# Reading a nanobody interface on a DUF1871 protein, swap by swap

The target is a DUF1871 family protein from Streptomyces globisporus, and the sequence used here may be a single domain of it. The binding site spans helices and loops, mixing acidic side chains with hydrophobic ones. The binder is a 126-residue nanobody (VHH) that reaches it with three loops, CDR1, CDR2 and CDR3.

Target sequence: MRTGTGLTEKNLRRLLNEWDPIGVADDVPDEYDCMLAPLLGRLRRGADQAEIADFLRTELVEHFGLTPVPSQPEAMAGRLVALKAEDA

Starting nanobody: QVQLVESGGGLVQAGDSLRLSCAASGRHFSIAVMGWFRQALGKEREFVAVIGGINGKTYYTDSVKGRFTISRDNAKNTVYLQMNSLKPEDTAVYYCARARRFSLRGYPEPSGYAYWGQGTQVTVSS

The predicted pose of the binder on its target:
């Protein structure tokens, strides 16, 4: 377990921008910032990968109007849960 | 660089129809959030209509619902505002705008839009 690489807004923003599901992070690096507080809260209270994937799927559908392939939010949720485990 | 150019304004009589066009340039037009705002003499710029690029969802200010229709043609990089049953209180300069973000959150606020056209005058006489 490493300290300093854990669950922060900075680390979440970096991961969300790497993920970049609509392909605009180079032009709008704060596009996904609306997800930061909700994700932090869920991850800190111990939400599992399925709950995080459901949150990500809902955000893509309701706020971006996408129909994501189910594996896309599931894979990113796995990365986010792994970031929380590094924090512990 | 995003550039927006409105056209189609003019002088019409109450009850008439008019179609505004907004020719757009720049990257990502097909997923961009595009809106129409208007500003009457002596008033602040107000929201009229918005269309989301990804899902095509539309929203309108209450005073134009049922009369105005926003649409887009991604092949032509153009946004339209069809204005039917025009009233003298619709008289204003109409601005095409593009949001900085691609989410529809905050769509009625002018501060969410980074790119603006120069506007086109619509005048509706009684």
């Amino acid at each position: 377990m490493r300290t300093g690489t854990g669950l922060t807004e900075k680390n979440l923003r970096r991961l969300l921008n790497e993920w970049d599901p609509i392909g605009v992070a180079d032009d709008v690096p704060d596009e996904y910032d609306c997800m930061l507080a909700p994700l932090l809260g869920r991850l800190r209270r111990g939400a599992d990968q399925a709950e995080i994937a459901d949150f990500l799927r809902t955000e893509l559908v309701e706020h971006f109007g996408l129909t994501p392939v189910p594996s896309q939010p599931e894979a990113m949720a796995g990365r986010l849960v792994a970031l929380k485990a590094e924090d512990a | 660089q995003v550039q927006l150019v409105e056209s189609g304004g003019g002088l019409v009589q109450a009850g008439d129809s008019l179609r505004l066009s907004c020719a757009a340039s720049g990257r990502h037009f097909s997923i961009a959030v595009m809106g129409w705002f208007r500003q009457a003499l002596g008033k602040e710029r107000e929201f009229v209509a918005v269309i989301g690029g990804i899902n095509g969802k539309t929203y309108y200010t209450d005073s134009v619902k049922g009369r105005f229709t926003i649409s887009r043609d991604n092949a032509k990089n153009t946004v339209y505002l069809q204005m039917n049953s025009l009233k003298p209180e619709d008289t204003a300069v109409y601005y095409c705008a593009r949001a900085r973000r691609f989410s529809l959150r905050g769509y009625p606020e002018p501060s969410g839009y980074a790119y603006w056209g120069q506007g086109t005058q619509v005048t509706v006489s009684s």

Residues are numbered sequentially along each chain, without an antibody numbering scheme. On the target, helices contribute Glu31, Thr58, Glu59, Glu62, His63 and Phe64 to the site, while loops contribute Ile22, Gly23, Val24, Asp27, Val28, Asp30, Gly65 and Leu66.

Every structure and effect described here comes from computation, with nothing measured at the bench. Each step makes one or more swaps in the template, the best design so far, and is judged against it.

## p.Phe102Val

Which direction does predicted binding move with p.Phe102Val? Downward.

In the template, Phe102 of CDR3 lies against the target's Ile22, Val24 and Glu31, and its backbone hydrogen-bonds to Glu31. The valine variant has no reliably placed complex, so its contacts cannot be read. Valine is hydrophobic too, but probably too short to cover the same surface. The template keeps phenylalanine.

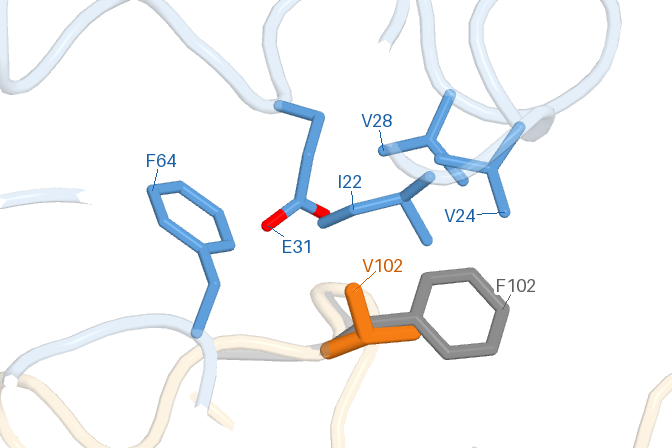
The p.Phe102Val swap near target Ile22, Val24, Val28, Glu31 and Phe64, with the old side chain gray, the new one orange and target residues blue. Each close-up shows one of several predicted models, with close polar atoms joined by dashes; the text follows the consensus of the predictions, so the two can differ.

## p.Phe102Ile

Does the p.Phe102Ile variant show enhanced predicted affinity over the template? No, diminished.

Isoleucine is a carbon larger than valine, yet the binder's placement is again uncertain. Hydrophobicity alone seems insufficient: a branched chain may be a poor substitute for a broad, flat ring against the target's Ile22 and Val24. Phe102 stays.

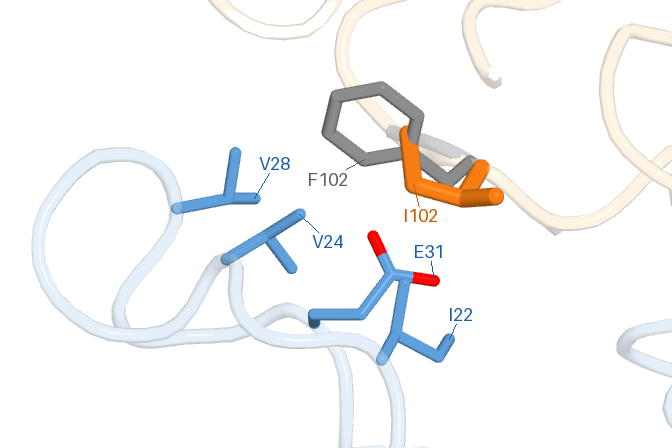
The p.Phe102Ile swap beside target Ile22, Val24, Val28 and Glu31.

## p.Asn55Ser

Suppose someone swapped in p.Asn55Ser. Would that be an upgrade for modelled binding? No, more of a wash.

Asn55 in CDR2 rests on the target's Gly65, and serine does likewise. Glycine offers only backbone to lean on, which either small polar residue can apparently manage. With nothing gained, the swap is set aside.

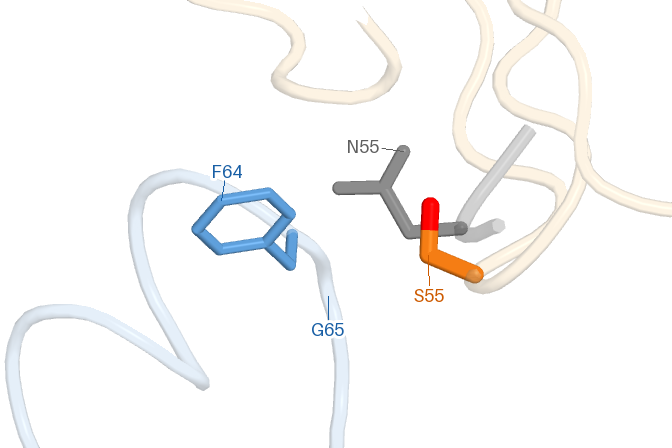
The p.Asn55Ser swap beside target Phe64 and Gly65.

## p.Ile31Thr

Which way does computed binding go with p.Ile31Thr? Downward.

The binder's Ile31, in CDR1, only grazes the target's Ile22 and Val24, yet threonine leaves the complex without a trustworthy arrangement. So light a contact hardly explains the loss. Isoleucine may support the neighboring loops or help shield the hydrophobic patch, and it is retained.

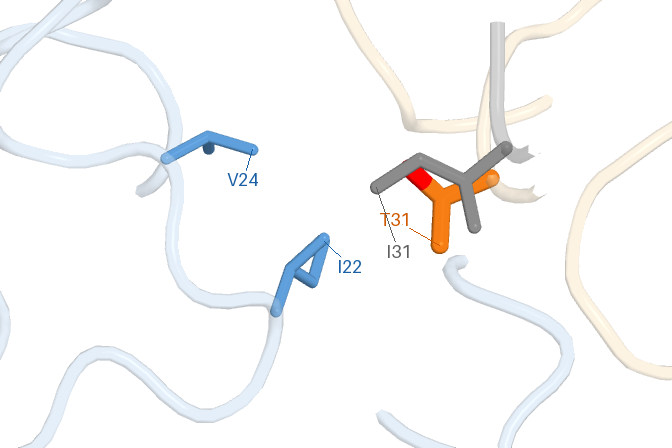
The p.Ile31Thr swap near target Ile22 and Val24.

## p.Lys57Asn + p.Ser103Asp

Is predicted affinity enhanced in the p.Lys57Asn + p.Ser103Asp variant? No, it is comparable.

Position 57 in CDR2 has no lasting contact with the target as either residue. In CDR3, Asp103 preserves serine's backbone hydrogen bond to the target's Glu31 and its packing on Phe64, but brings a negative charge close to that glutamate. Meanwhile, the binder's Arg101 gains a hydrogen bond to the Glu31 backbone. These effects may offset each other, though the pair cannot be separated. Neither swap is kept.

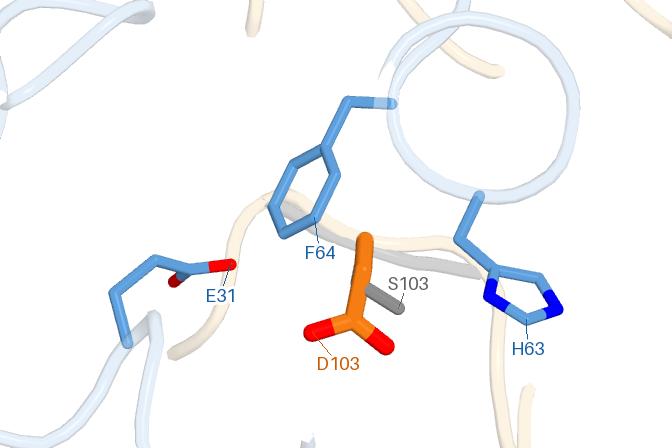
The p.Ser103Asp swap among target Glu31, His63 and Phe64.

## p.Arg101His

If p.Arg101His were swapped in, would predicted binding get an upgrade? Yes, an upgrade.

Arg101 in CDR3 forms a salt bridge with the target's Asp30 and packs against Glu31. Histidine trades the bridge for a hydrogen bond and lies against both acidic residues. A compact ring may fit here better than a long, flexible chain, particularly as the binder's Arg100 already offers Asp30 a positive partner. His101 joins the template.

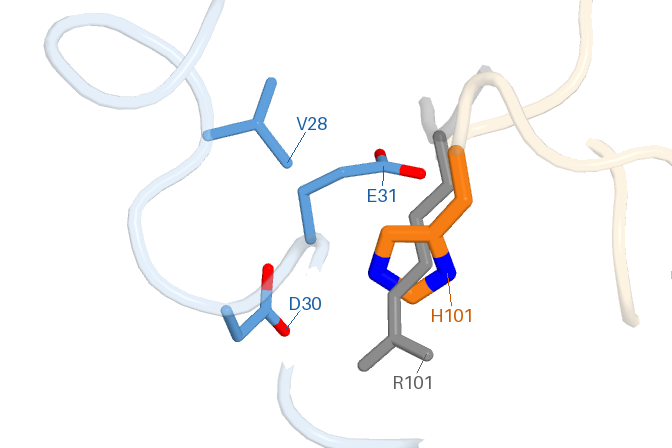
The p.Arg101His swap near target Val28, Asp30 and Glu31.

## p.Phe102Gly

Where does p.Phe102Gly take modelled binding? Downward.

Glycine retains the backbone hydrogen bond to the target's Glu31 but loses the ring's packing on Ile22, Val24 and Glu31. The binder's Ile31 now settles against Val24, evidently without making up the difference. This suggests that the side chain at 102 supplies something the backbone bond cannot, and the template holds on to it.

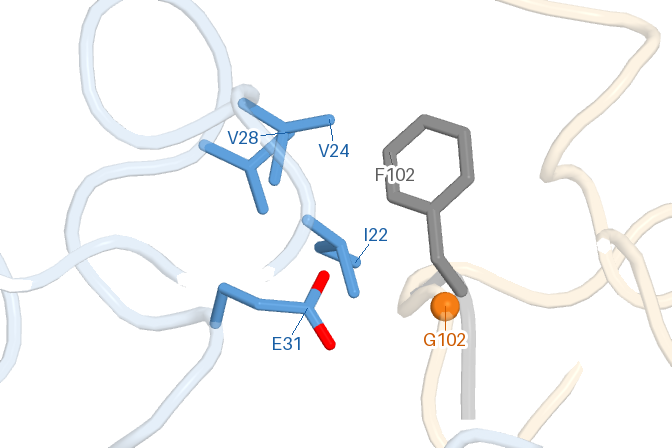
The p.Phe102Gly swap beside target Ile22, Val24, Val28 and Glu31.

## p.Arg100Trp

Does the p.Arg100Trp variant have enhanced computed affinity relative to the template? No, diminished.

Arg100 in CDR3 makes a salt bridge with the target's Asp30. Tryptophan gives that up and merely brushes Val28. The likely lesson is that a large ring with little to lie on cannot repay the loss of a charge pair. Arg100 remains.

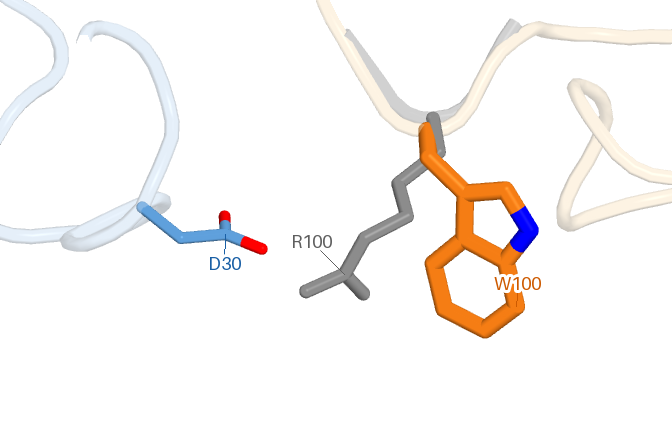
The p.Arg100Trp swap near target Asp30.

## p.Phe102Lys + p.Ser103Arg

Suppose p.Phe102Lys + p.Ser103Arg went in together. Would that be an upgrade for predicted binding? No, a steep downgrade.

The template's Phe102 covers the target's Ile22 and Val24, Ser103 sits against His63 and Phe64, and both backbones bond to Glu31. With lysine and arginine, no dependable binding geometry emerges. Positive charges might seem suited to an acidic target, but these would land among hydrophobic residues. Losing the ring is a plausible cause, though arginine's share is unknown. Both swaps are dropped.

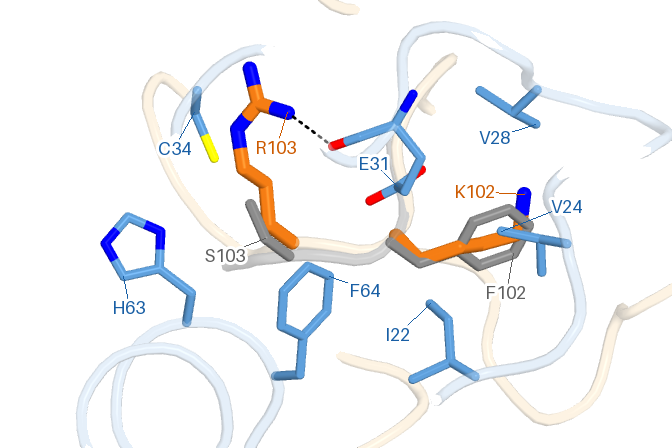
The p.Phe102Lys + p.Ser103Arg swaps amid target Ile22, Val24, Val28, Glu31, Cys34, His63 and Phe64.

## p.Asn55Ser with His101 in place

Which direction does predicted binding move when p.Asn55Ser is made in the current template? Nowhere; it stays flat.

Serine once more takes over asparagine's contact with the target's Gly65. The change at binder position 101 has not visibly altered what this part of CDR2 accepts, and Asn55 stays.

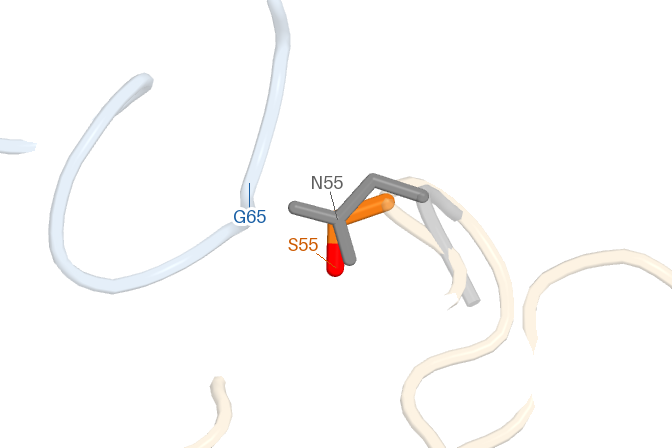
The p.Asn55Ser swap next to target Gly65.

## p.Arg27Tyr + p.Leu104Ser

Does p.Arg27Tyr + p.Leu104Ser enhance modelled affinity over the template? No, the two designs are comparable.

In CDR1, Arg27 has a salt bridge with the target's Asp27, whereas tyrosine packs against Asp27 and Val28. In CDR3, Ser104 keeps leucine's backbone-to-backbone hydrogen bond with the target's His63, a bond that needs no particular side chain. The binder's Asn55 also loses touch with Gly65. New packing may balance the losses, but the separate effects are unresolved. The template is unchanged.

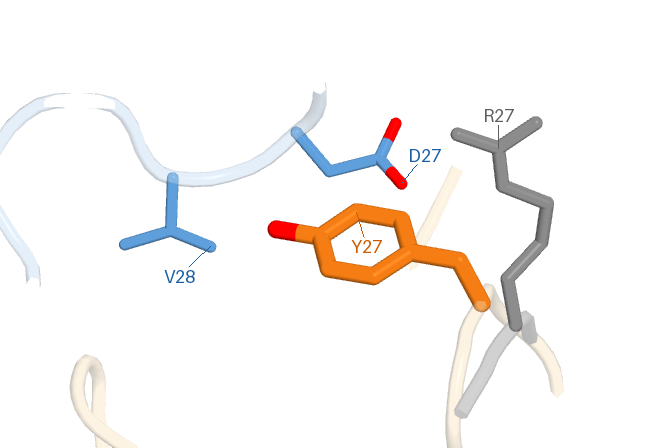
The p.Arg27Tyr swap beside target Asp27 and Val28.

## p.Ile54Phe + p.Ser103Gly

Say someone introduced p.Ile54Phe + p.Ser103Gly. Would computed binding see an upgrade? Yes, it would.

In this template, Ile54 of CDR2 contacts the target's Phe64 and Leu66. Phenylalanine reaches Ile22 and Leu66 instead, a hydrophobic pairing well suited to an aromatic ring. Gly103 gives up serine's backbone hydrogen bond to Glu31 and only skims Glu31, His63 and Phe64, while the binder's Arg105 loses its contact with the target's Cys34.

The ring may fit better, or glycine may let CDR3 relax, but neither swap is tested alone and neither can claim the gain. Both enter the template.

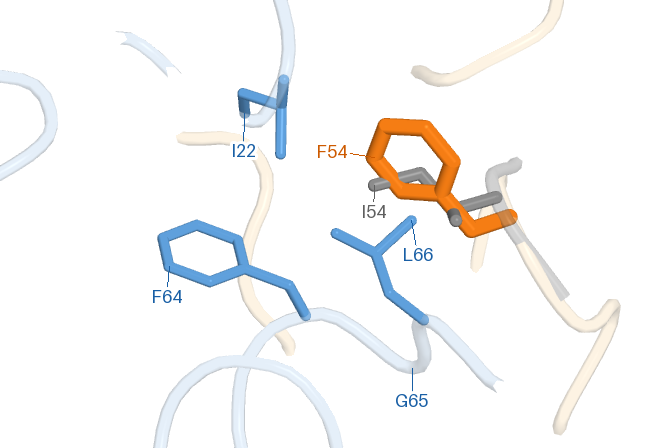
The p.Ile54Phe swap near target Ile22, Phe64, Gly65 and Leu66.

## p.Arg105Ala

Which way does p.Arg105Ala send predicted binding? Downward.

Arg105 in CDR3 forms a salt bridge with the target's Glu59, packs along His63 and makes a backbone hydrogen bond with that histidine. Alanine retains only a faint touch on His63. Arginine's charge and length both seem useful against this helical stretch, although removing them together cannot show which matters more. Arg105 is kept.

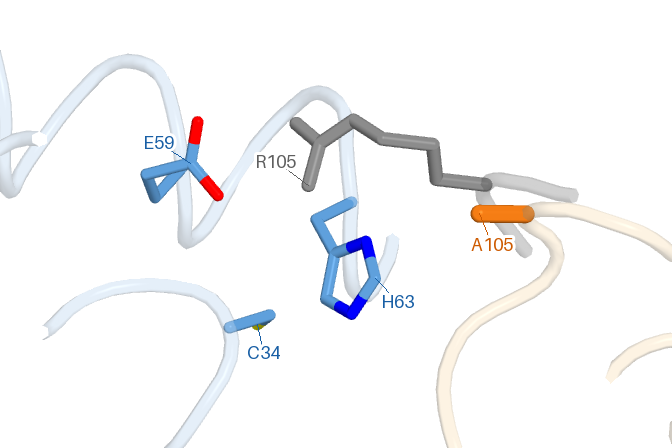
The p.Arg105Ala swap near target Cys34, Glu59 and His63.

## p.Asn55Tyr

Does the p.Asn55Tyr variant show enhanced predicted affinity over the template? No, diminished.

Asparagine touches just the target's Gly65, while tyrosine extends over Gly65, Leu66 and Thr67. The wider contact does not explain the decline. Since serine is tolerated, one inference is that this position suits small residues and that a bulky ring disturbs how CDR2 sits. Tyrosine is not carried forward.

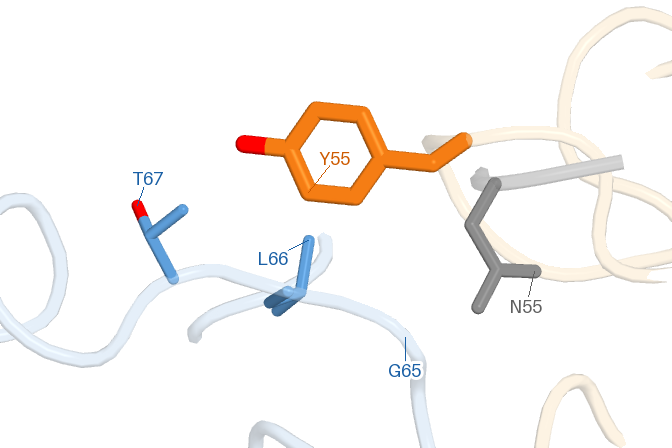
The p.Asn55Tyr swap beside target Gly65, Leu66 and Thr67.

## p.Leu104Ile

Suppose someone swapped in p.Leu104Ile. Would that be an upgrade for modelled binding? Yes, an upgrade.

Isoleucine preserves the backbone-to-backbone hydrogen bond with the target's His63 and adds packing against that residue. It is the same size as leucine but branches closer to the backbone, which probably puts its carbons within reach of the histidine. Serine, in the earlier pair, likewise held the bond without this packing. Ile104 becomes part of the template.

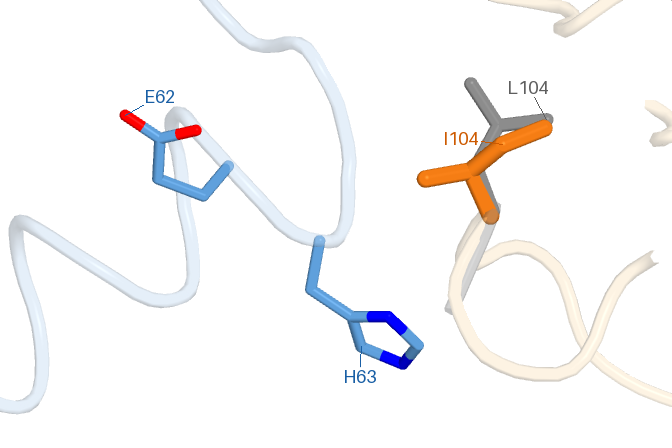
The p.Leu104Ile swap near target Glu62 and His63.

## p.Pro110Ile

In which direction does computed binding move with p.Pro110Ile? Neither; it stays flat.

Position 110 belongs to CDR3, but neither proline nor isoleucine makes persistent contact with the target. Replacing a proline can loosen a loop, yet any such effect seems not to reach the interface. The template keeps Pro110.

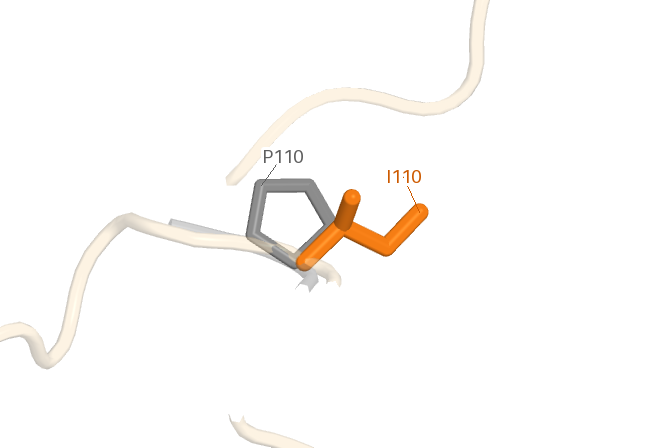
The p.Pro110Ile swap, with no target residue close enough to be drawn.

## p.Arg27Lys

Is expected affinity enhanced by p.Arg27Lys? No, it is comparable.

Lysine reproduces the salt bridge from the binder's Arg27 to the target's Asp27. Both side chains are long and positive, and this contact appears indifferent to the shape of the charged tip. Arg27 stays.

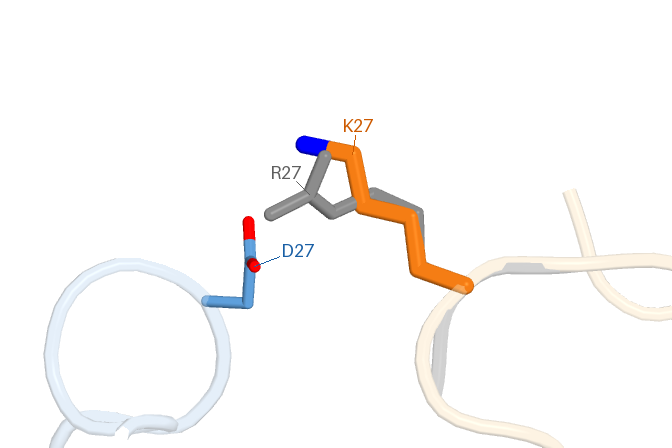
The p.Arg27Lys swap beside target Asp27.

## What this target wants from a binder

The best design overall carries p.Ile54Phe + p.Arg101His + p.Ser103Gly + p.Leu104Ile. Its predicted binding is far better than that of the starting nanobody, though confidence in the modelled interface is only moderate.

Final nanobody: QVQLVESGGGLVQAGDSLRLSCAASGRHFSIAVMGWFRQALGKEREFVAVIGGFNGKTYYTDSVKGRFTISRDNAKNTVYLQMNSLKPEDTAVYYCARARHFGIRGYPEPSGYAYWGQGTQVTVSS

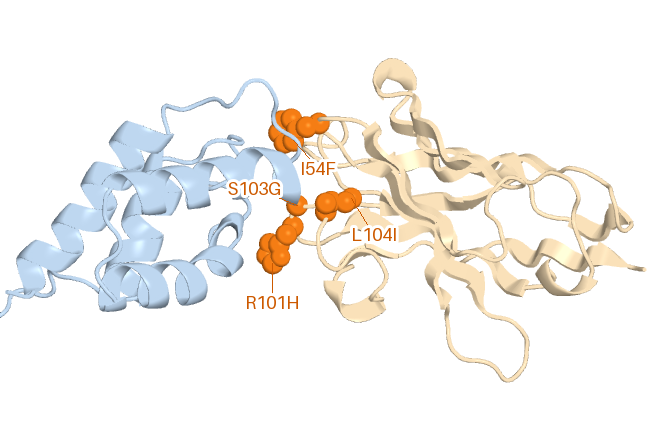
The whole final complex, with the target pale blue, the binder pale orange and the side chains that differ from the start shown as orange spheres.

The predictions favor an aromatic center with charge pairs around it. Binder Phe102 covers the target's Ile22 and Val24, and every replacement tried there fares worse. Arg100 and Arg105 supply long, positive partners for the target's Asp30 and Glu59. Histidine is preferred to arginine at 101, where it hydrogen-bonds to Asp30, and isoleucine to leucine at 104, where it both bonds and packs with His63. Phe54, against the target's Ile22 and Leu66, is favored together with Gly103, with the credit undivided.

The edges look more forgiving. Binder position 27 accepts arginine or lysine opposite the target's Asp27, position 55 accepts asparagine or serine, and isoleucine at 110 makes little difference. The binder's His28 contacts Val24 and Asp27, but its importance is untested.

The predictions argue against shrinking Phe102, placing long positive side chains at 102 and 103 together, giving up the salt bridges at 100 or 105, putting polar threonine in place of Ile31, and adding tyrosine's bulk at 55.